Client: The target is a calponin-homology (CH) domain-containing protein from Endopterygota: MDKEAQEWIETVLEFKFPGGETYEDVLKDGQVLCRLINKLKPGSVAKINESGGQFKMMENLNNFQKALKEYGVADVDVFQTVDLWEKKDISNVTNTIFALGRA

The starting design is a 77-residue minibinder: FPELFRKFMDGELSAAERRAFRAAYRRMSREEKRDLVDFLREPDIGDKAVVEALLVEGARSGDPAIRRLARRILRAR

Here is the predicted structure of the unmutated complex.
Amino acid sequence: MDKEAQEWIETVLEFKFPGGETYEDVLKDGQVLCRLINKLKPGSVAKINESGGQFKMMENLNNFQKALKEYGVADVDVFQTVDLWEKKDISNVTNTIFALGRA
Amino acid sequence: FPELFRKFMDGELSAAERRAFRAAYRRMSREEKRDLVDFLREPDIGDKAVVEALLVEGARSGDPAIRRLARRILRAR
């Protein structure tokens, strides 16, 4: 399931996840996720932070979550930041990606 | 802390949660404190009362990097 979500993201964004990082670590800074939703609907996330520490990365995740709601993903399908940032429920993160793909 | 950060960004902090946010800041390492103060450079950021309090505290910080950043942000307002 995580592998399927990764493959879809790689196809949409036309890049491969780095071989030295886990699926969840690649997603953790929010850049890939923000790029994904911007590819599906340009302008969904106006600013994607590429560096600047943990707070800028958490801002990316918050912006992605807001963009999901505007895109039409139901609130119950949107993961909480702790699910990814603290690795409490990576399956919920993956379910959110599938929900985005179905919207 | 991620939930408090989200509420800080969205303007949803209660009075108790503002105190919890400031307590979390005080427990941060010097590096984490610098990162947060630097993050506060962004315009129209977060809970304005908390932003003001953190910048005022940062301007009195014993850490010169934090102090310099906080003072610069306060001057730009």

Where do they meet?

Consultant: On a mostly helical patch. The binder's helices 1 and 3 surround target Phe55, and helix 1 also covers target Met58, Glu59, Asn62, Thr81 and Val82. Binder Asp10 and Glu42 form salt bridges with target Lys66 and Lys47, respectively. Every structure and verdict on binding here is computed from a modeled interface, not measured.

Client: What does P2H/R6K/E42N do to the binder?

Consultant: Predicted affinity increases, making this the working design. His2 keeps proline's packing, reaches target Trp85 and hydrogen-bonds to target Glu86. Lys6 adds a hydrogen bond to target Gln65. Neutral Asn42 hydrogen-bonds to target Lys47 and Glu59, replacing an acid that probably repelled the latter. Binder Asp44 takes over the salt bridge, though it also lies near that glutamate. Any of these could contribute.

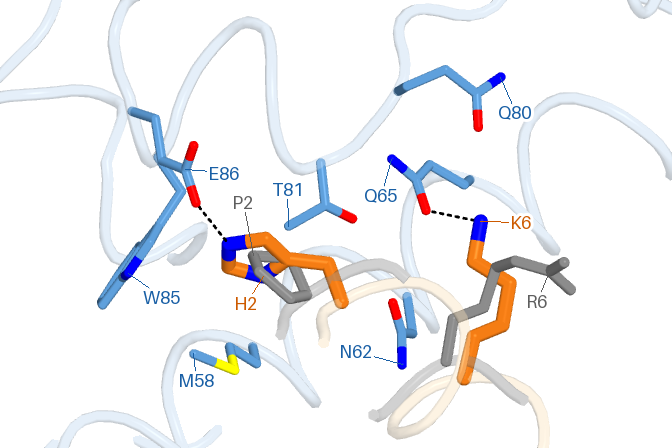
P2H and R6K near target Gln65, Trp85 and Glu86, with old side chains gray, new ones orange and target residues blue. In every panel, a dashed line is a polar contact in that particular model; the text counts only contacts that most of the models share.

Client: And E3M/F5H/K6Y/E32Y?

Consultant: It is far inferior by the score, with no reliable pose. Binder Glu3 and Glu32 only graze the target, so likelier causes are polar histidine replacing Phe5 against target Phe55 and Met58, or tyrosine displacing the Lys6 hydrogen bond.

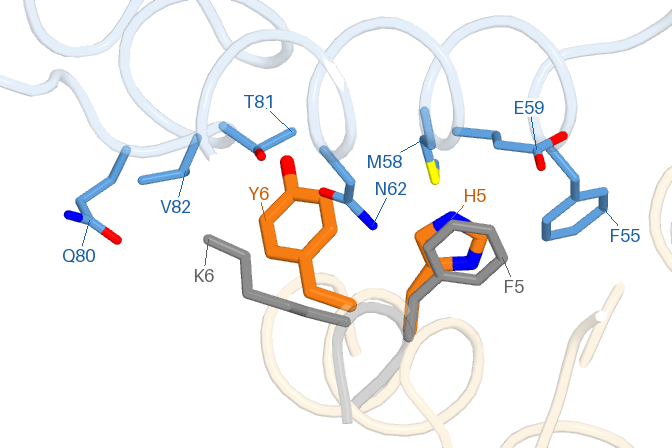
K6Y and F5H, overlaid on the earlier pose, near target Phe55, Met58 and Asn62.

Client: How about E3F/L36I/D44G?

Consultant: It comes out far behind in the prediction, without a trustworthy placement. Glycine cannot make the Asp44 salt bridge, and isoleucine, branched near the backbone, may fit target Phe55 less well than Leu36.

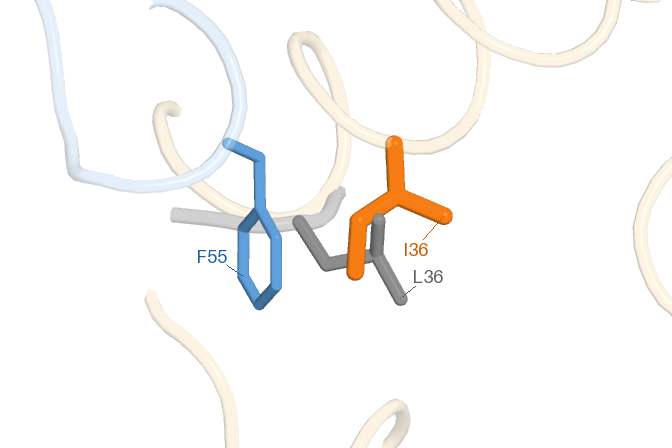
L36I beside target Phe55.

Client: What happens with F5Y/E32A/D44Y?

Consultant: Predicted affinity decreases sharply, and the pose becomes uncertain. Tyr5 may push a hydroxyl into hydrophobic packing, while Tyr44 removes the charge that paired with target Lys47.

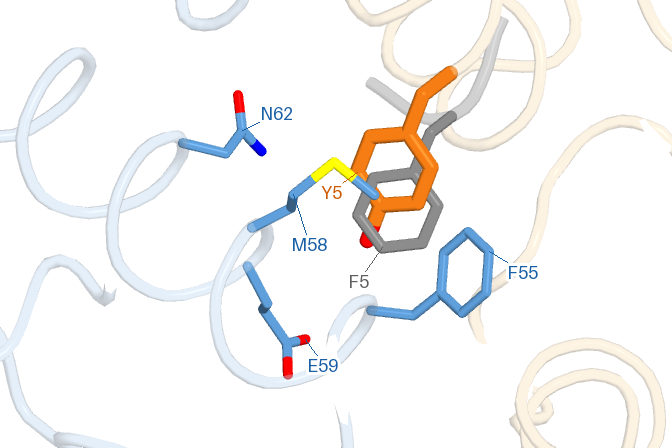
F5Y near target Phe55 and Met58.

Client: And K6Y/L36P/F39R?

Consultant: This variant is predicted to destabilize the complex severely, leaving no dependable pose. Pro36 probably disrupts helix 3, Arg39 puts a charge where phenylalanine lay against target Phe55, Lys56 and Glu59, and Lys6 is lost too.

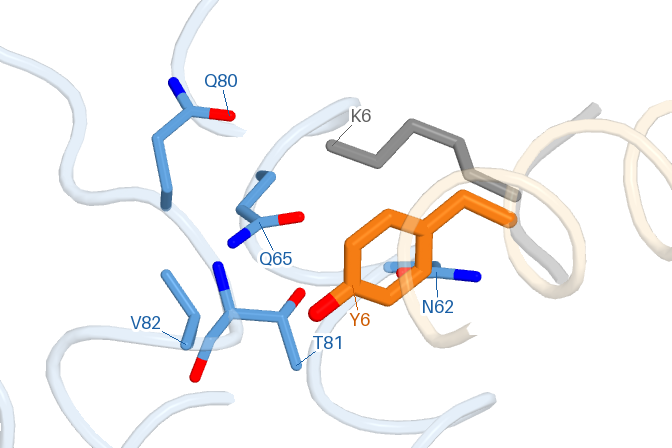
K6Y, superimposed on the earlier pose, near target Asn62 and Gln65.

Client: What about M9L/D35Q/D44E?

Consultant: It comes out behind in the prediction. Leu9 extends its packing from target Glu59 to Asn62, and Gln35 adds a hydrogen bond to target Gln54. However, Glu44 loses the salt bridge despite keeping its charge, and binder Asn42 also lets go of target Lys47. Those losses may outweigh the gains.

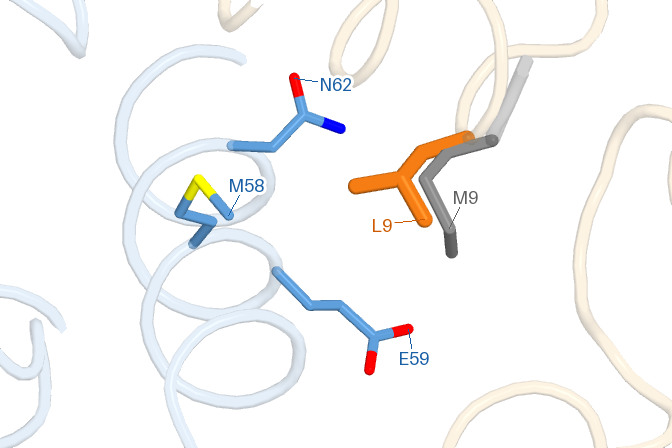
M9L near target Glu59 and Asn62.

Client: And M9L/D10F/A24S?

Consultant: It is superior by the score and becomes the working design. Leu9 again reaches target Asn62. Phe10 trades a salt bridge for packing against target Asn62 and Lys66, while binder position 24 still has no steady contact. Covering these polar side chains with hydrophobic ones may be worth more than an exposed ion pair.

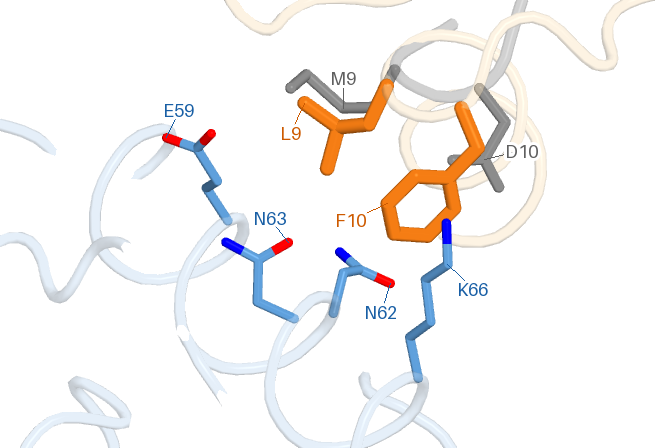
M9L and D10F near target Glu59, Asn62 and Lys66.

Client: How does K6R/F10D/E32Q/L55V fare?

Consultant: Predicted affinity decreases. Asp10 restores the salt bridge and hydrogen-bonds to target Asn62, but the ring's packing is gone. Arg6 loses the bond to target Gln65 and only brushes Asn62. Binder position 32 stays marginal and binder position 55 has no steady contact, so helix 1 is the likelier cause.

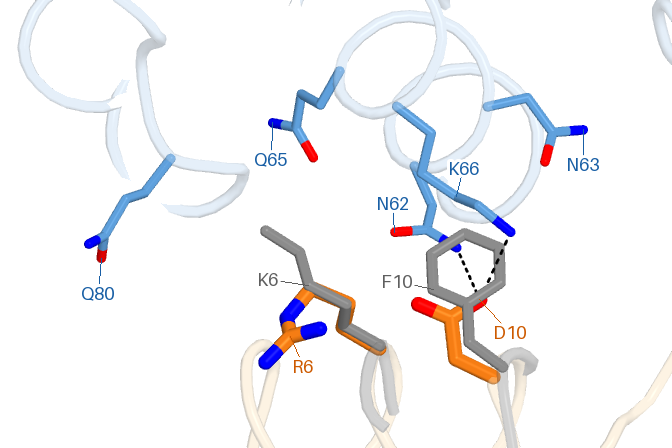
F10D and K6R near target Asn62, Gln65 and Lys66.

Client: What of E3H/K6H/D35E/L36I?

Consultant: It is far inferior by the score, with no credible pose. His6 may be too short to replace lysine's hydrogen bond, and binder positions 35 and 36 both change shape against target Phe55. The causes cannot be separated.

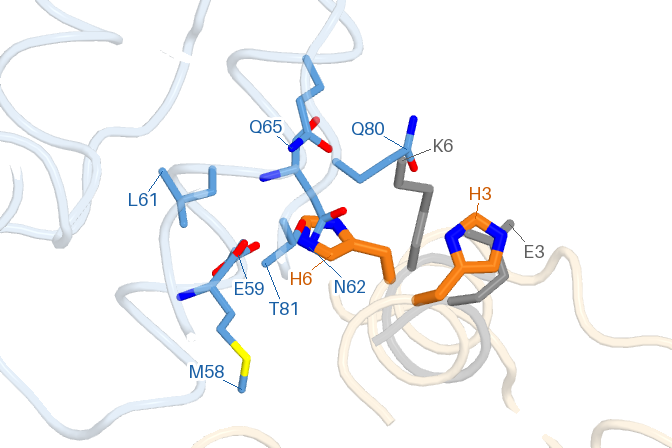
K6H and E3H, placed on the earlier pose, near target Asn62, Gln65 and Gln80.

Client: And F1W/K6R/N42S?

Consultant: This is predicted to destabilize the complex. Trp1 packs against target Phe55 as phenylalanine did, but Arg6 again lacks the bond to target Gln65. Ser42, shorter than asparagine, loses its hydrogen bonds to target Lys47 and Glu59, which may add to the cost.

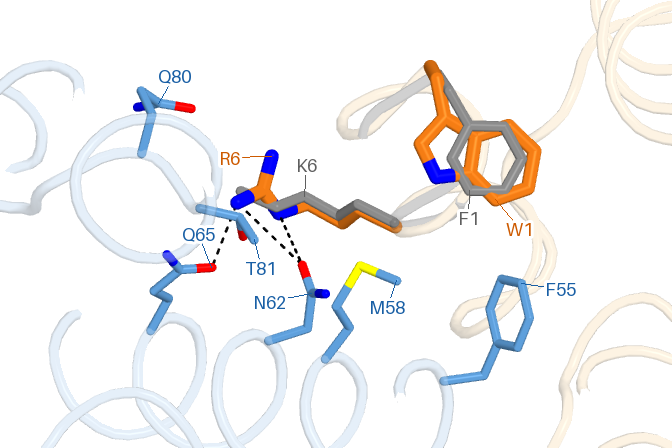
K6R and F1W near target Phe55, Asn62 and Gln65.

Client: What does E32K do?

Consultant: The prediction is essentially unchanged, so the working design stays. Lys32 rests against target Gln54 and Phe55, which glutamate only skimmed, yet the added contact brings no clear benefit.

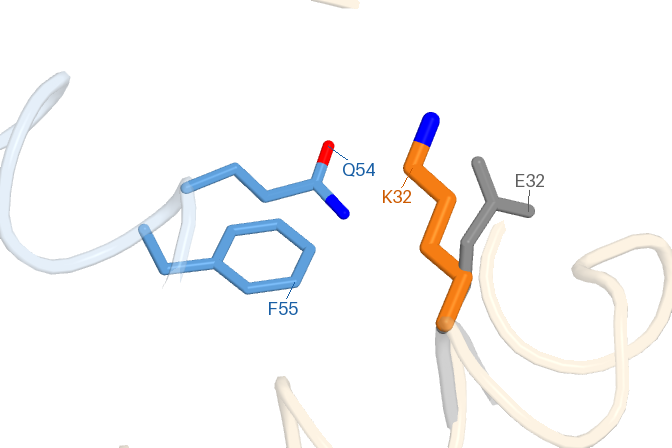
E32K beside target Gln54 and Phe55.

Client: And F1Y/E3F/F39A?

Consultant: Predicted affinity decreases steeply, and no pose is convincing. Tyr1 remains aromatic and Glu3 was peripheral, so a plausible cause is Ala39, too small to replace the ring against target Phe55, Lys56 and Glu59.

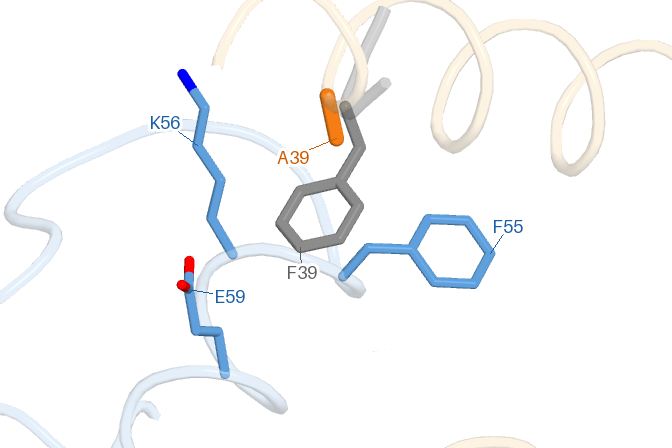
F39A, overlaid on the earlier pose, near target Phe55, Lys56 and Glu59.

Client: How about F1E/E3D/L9F?

Consultant: It falls far behind in the prediction and lacks a reliable pose. Glu1 puts a charge beside target Phe55, and Phe9 may be too bulky for leucine's place against target Glu59 and Asn62.

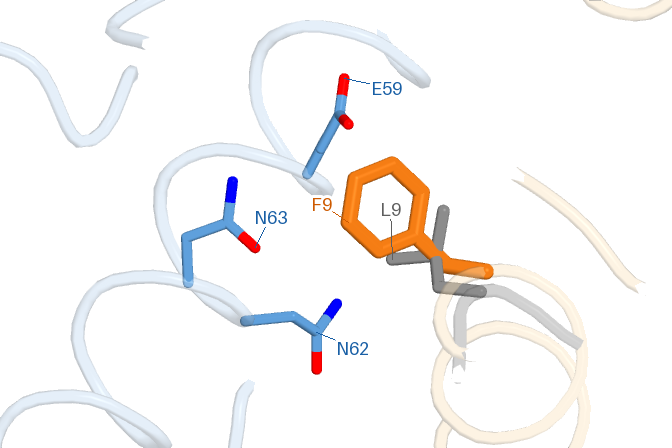
L9F, superimposed on the earlier pose, near target Glu59 and Asn62.

Client: What about E32K/R34L/L36M/R41Q?

Consultant: It is predicted to stabilize the complex and becomes the working design. Lys32 packs as it did alone, and Met36 keeps leucine's contact with target Phe55. Binder positions 34 and 41 make no steady contact, but binder Asp35 now meets target Gly53 and hydrogen-bonds to the backbone of target Gln54. Since E32K alone is neutral, the other mutations probably matter, perhaps by reseating helix 3.

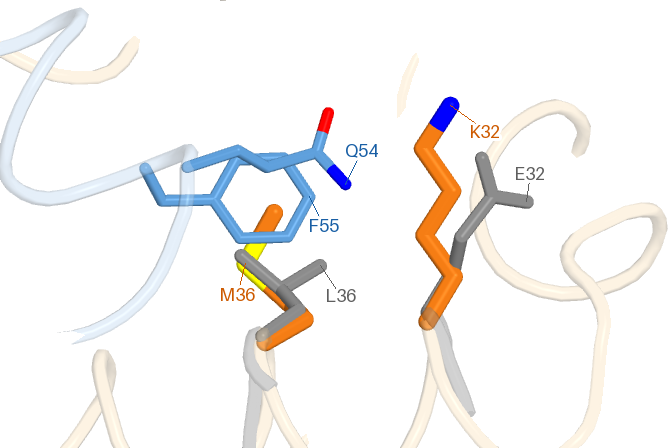
E32K and L36M beside target Gln54 and Phe55.

Client: And H2F/F5M/L9T?

Consultant: It is far inferior by the score, with its placement in doubt. Phe2 cannot hydrogen-bond to target Glu86, Met5 gives up the ring against target Phe55 and Met58, and Thr9 offers less hydrophobic surface than leucine.

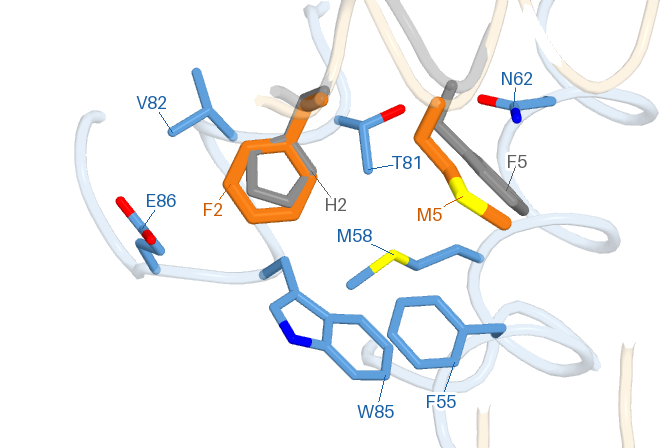
H2F and F5M near target Phe55, Met58, Trp85 and Glu86.

Client: What happens with F1M?

Consultant: Predicted affinity increases greatly, and this becomes the working design. Met1 only grazes target Phe55, where phenylalanine packed, and binder His2 loses touch with target Met58. The mutation stands alone, but the contacts do not explain its benefit.

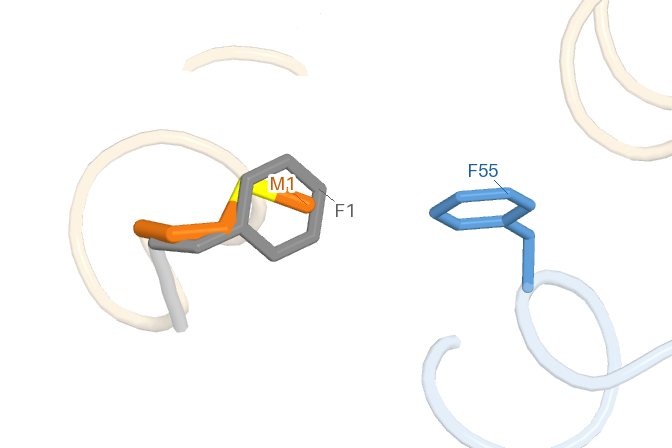
F1M beside target Phe55.

Client: And D35S?

Consultant: It comes out far behind in the prediction. Ser35 still touches target Phe55 but loses target Gly53 and the backbone hydrogen bond to target Gln54. Binder His2 regains target Met58, evidently without compensating. This single mutation suggests that aspartate's reach and hydrogen bonding matter here.

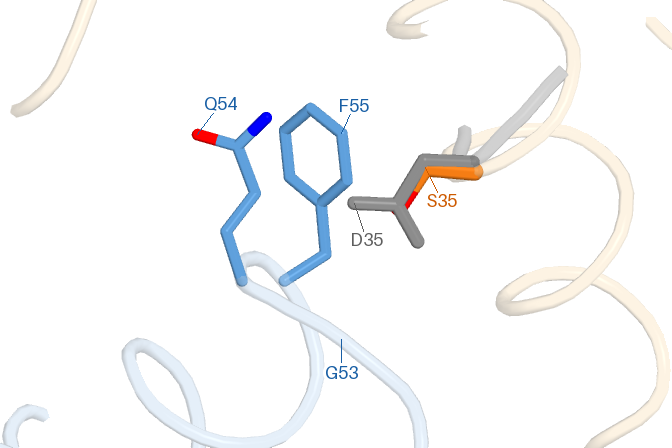
D35S near target Gly53, Gln54 and Phe55.

Client: Which design is best overall?

Consultant: The working design that gained F1M, far superior to the start by the score and with a confidently modeled interface. It carries F1M/P2H/R6K/M9L/D10F/A24S/E32K/R34L/L36M/R41Q/E42N.

Its sequence is: MHELFKKFLFGELSAAERRAFRASYRRMSREKKLDMVDFLQNPDIGDKAVVEALLVEGARSGDPAIRRLARRILRAR

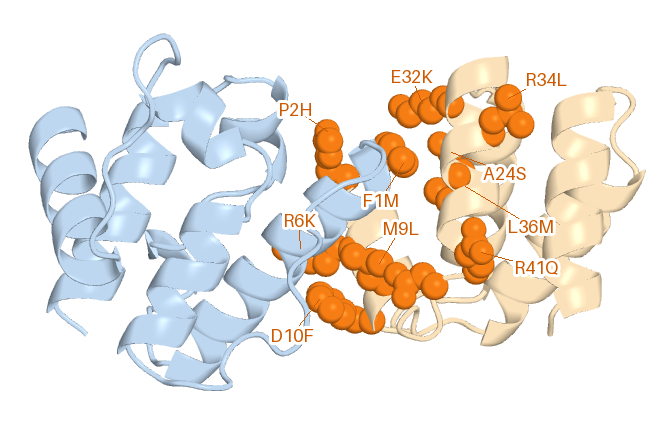
The final complex, with the target pale blue, the binder pale orange and side chains that differ from the start as orange spheres.

Client: So what does this target want from a binder?

Consultant: The predictions favor hydrophobic enclosure of target Phe55 by binder Phe5, Met28, Met36 and Phe39, with Leu9 and Phe10 covering target Asn62 and its neighbors. Around that, they favor well-placed polar partners: binder His2 for target Glu86, Lys6 for target Gln65, Asp35 for the backbone of target Gln54, and Asn42 and Asp44 for target Lys47.

The firmest predicted preferences, from single mutations, are methionine over phenylalanine at binder position 1 and aspartate over serine at 35. Evidence from combined mutations also argues against replacing binder Phe5 or Phe39, putting isoleucine or proline at 36, or changing Lys6 or Asp44, even to residues of the same charge. Extra contact alone does not guarantee a better prediction.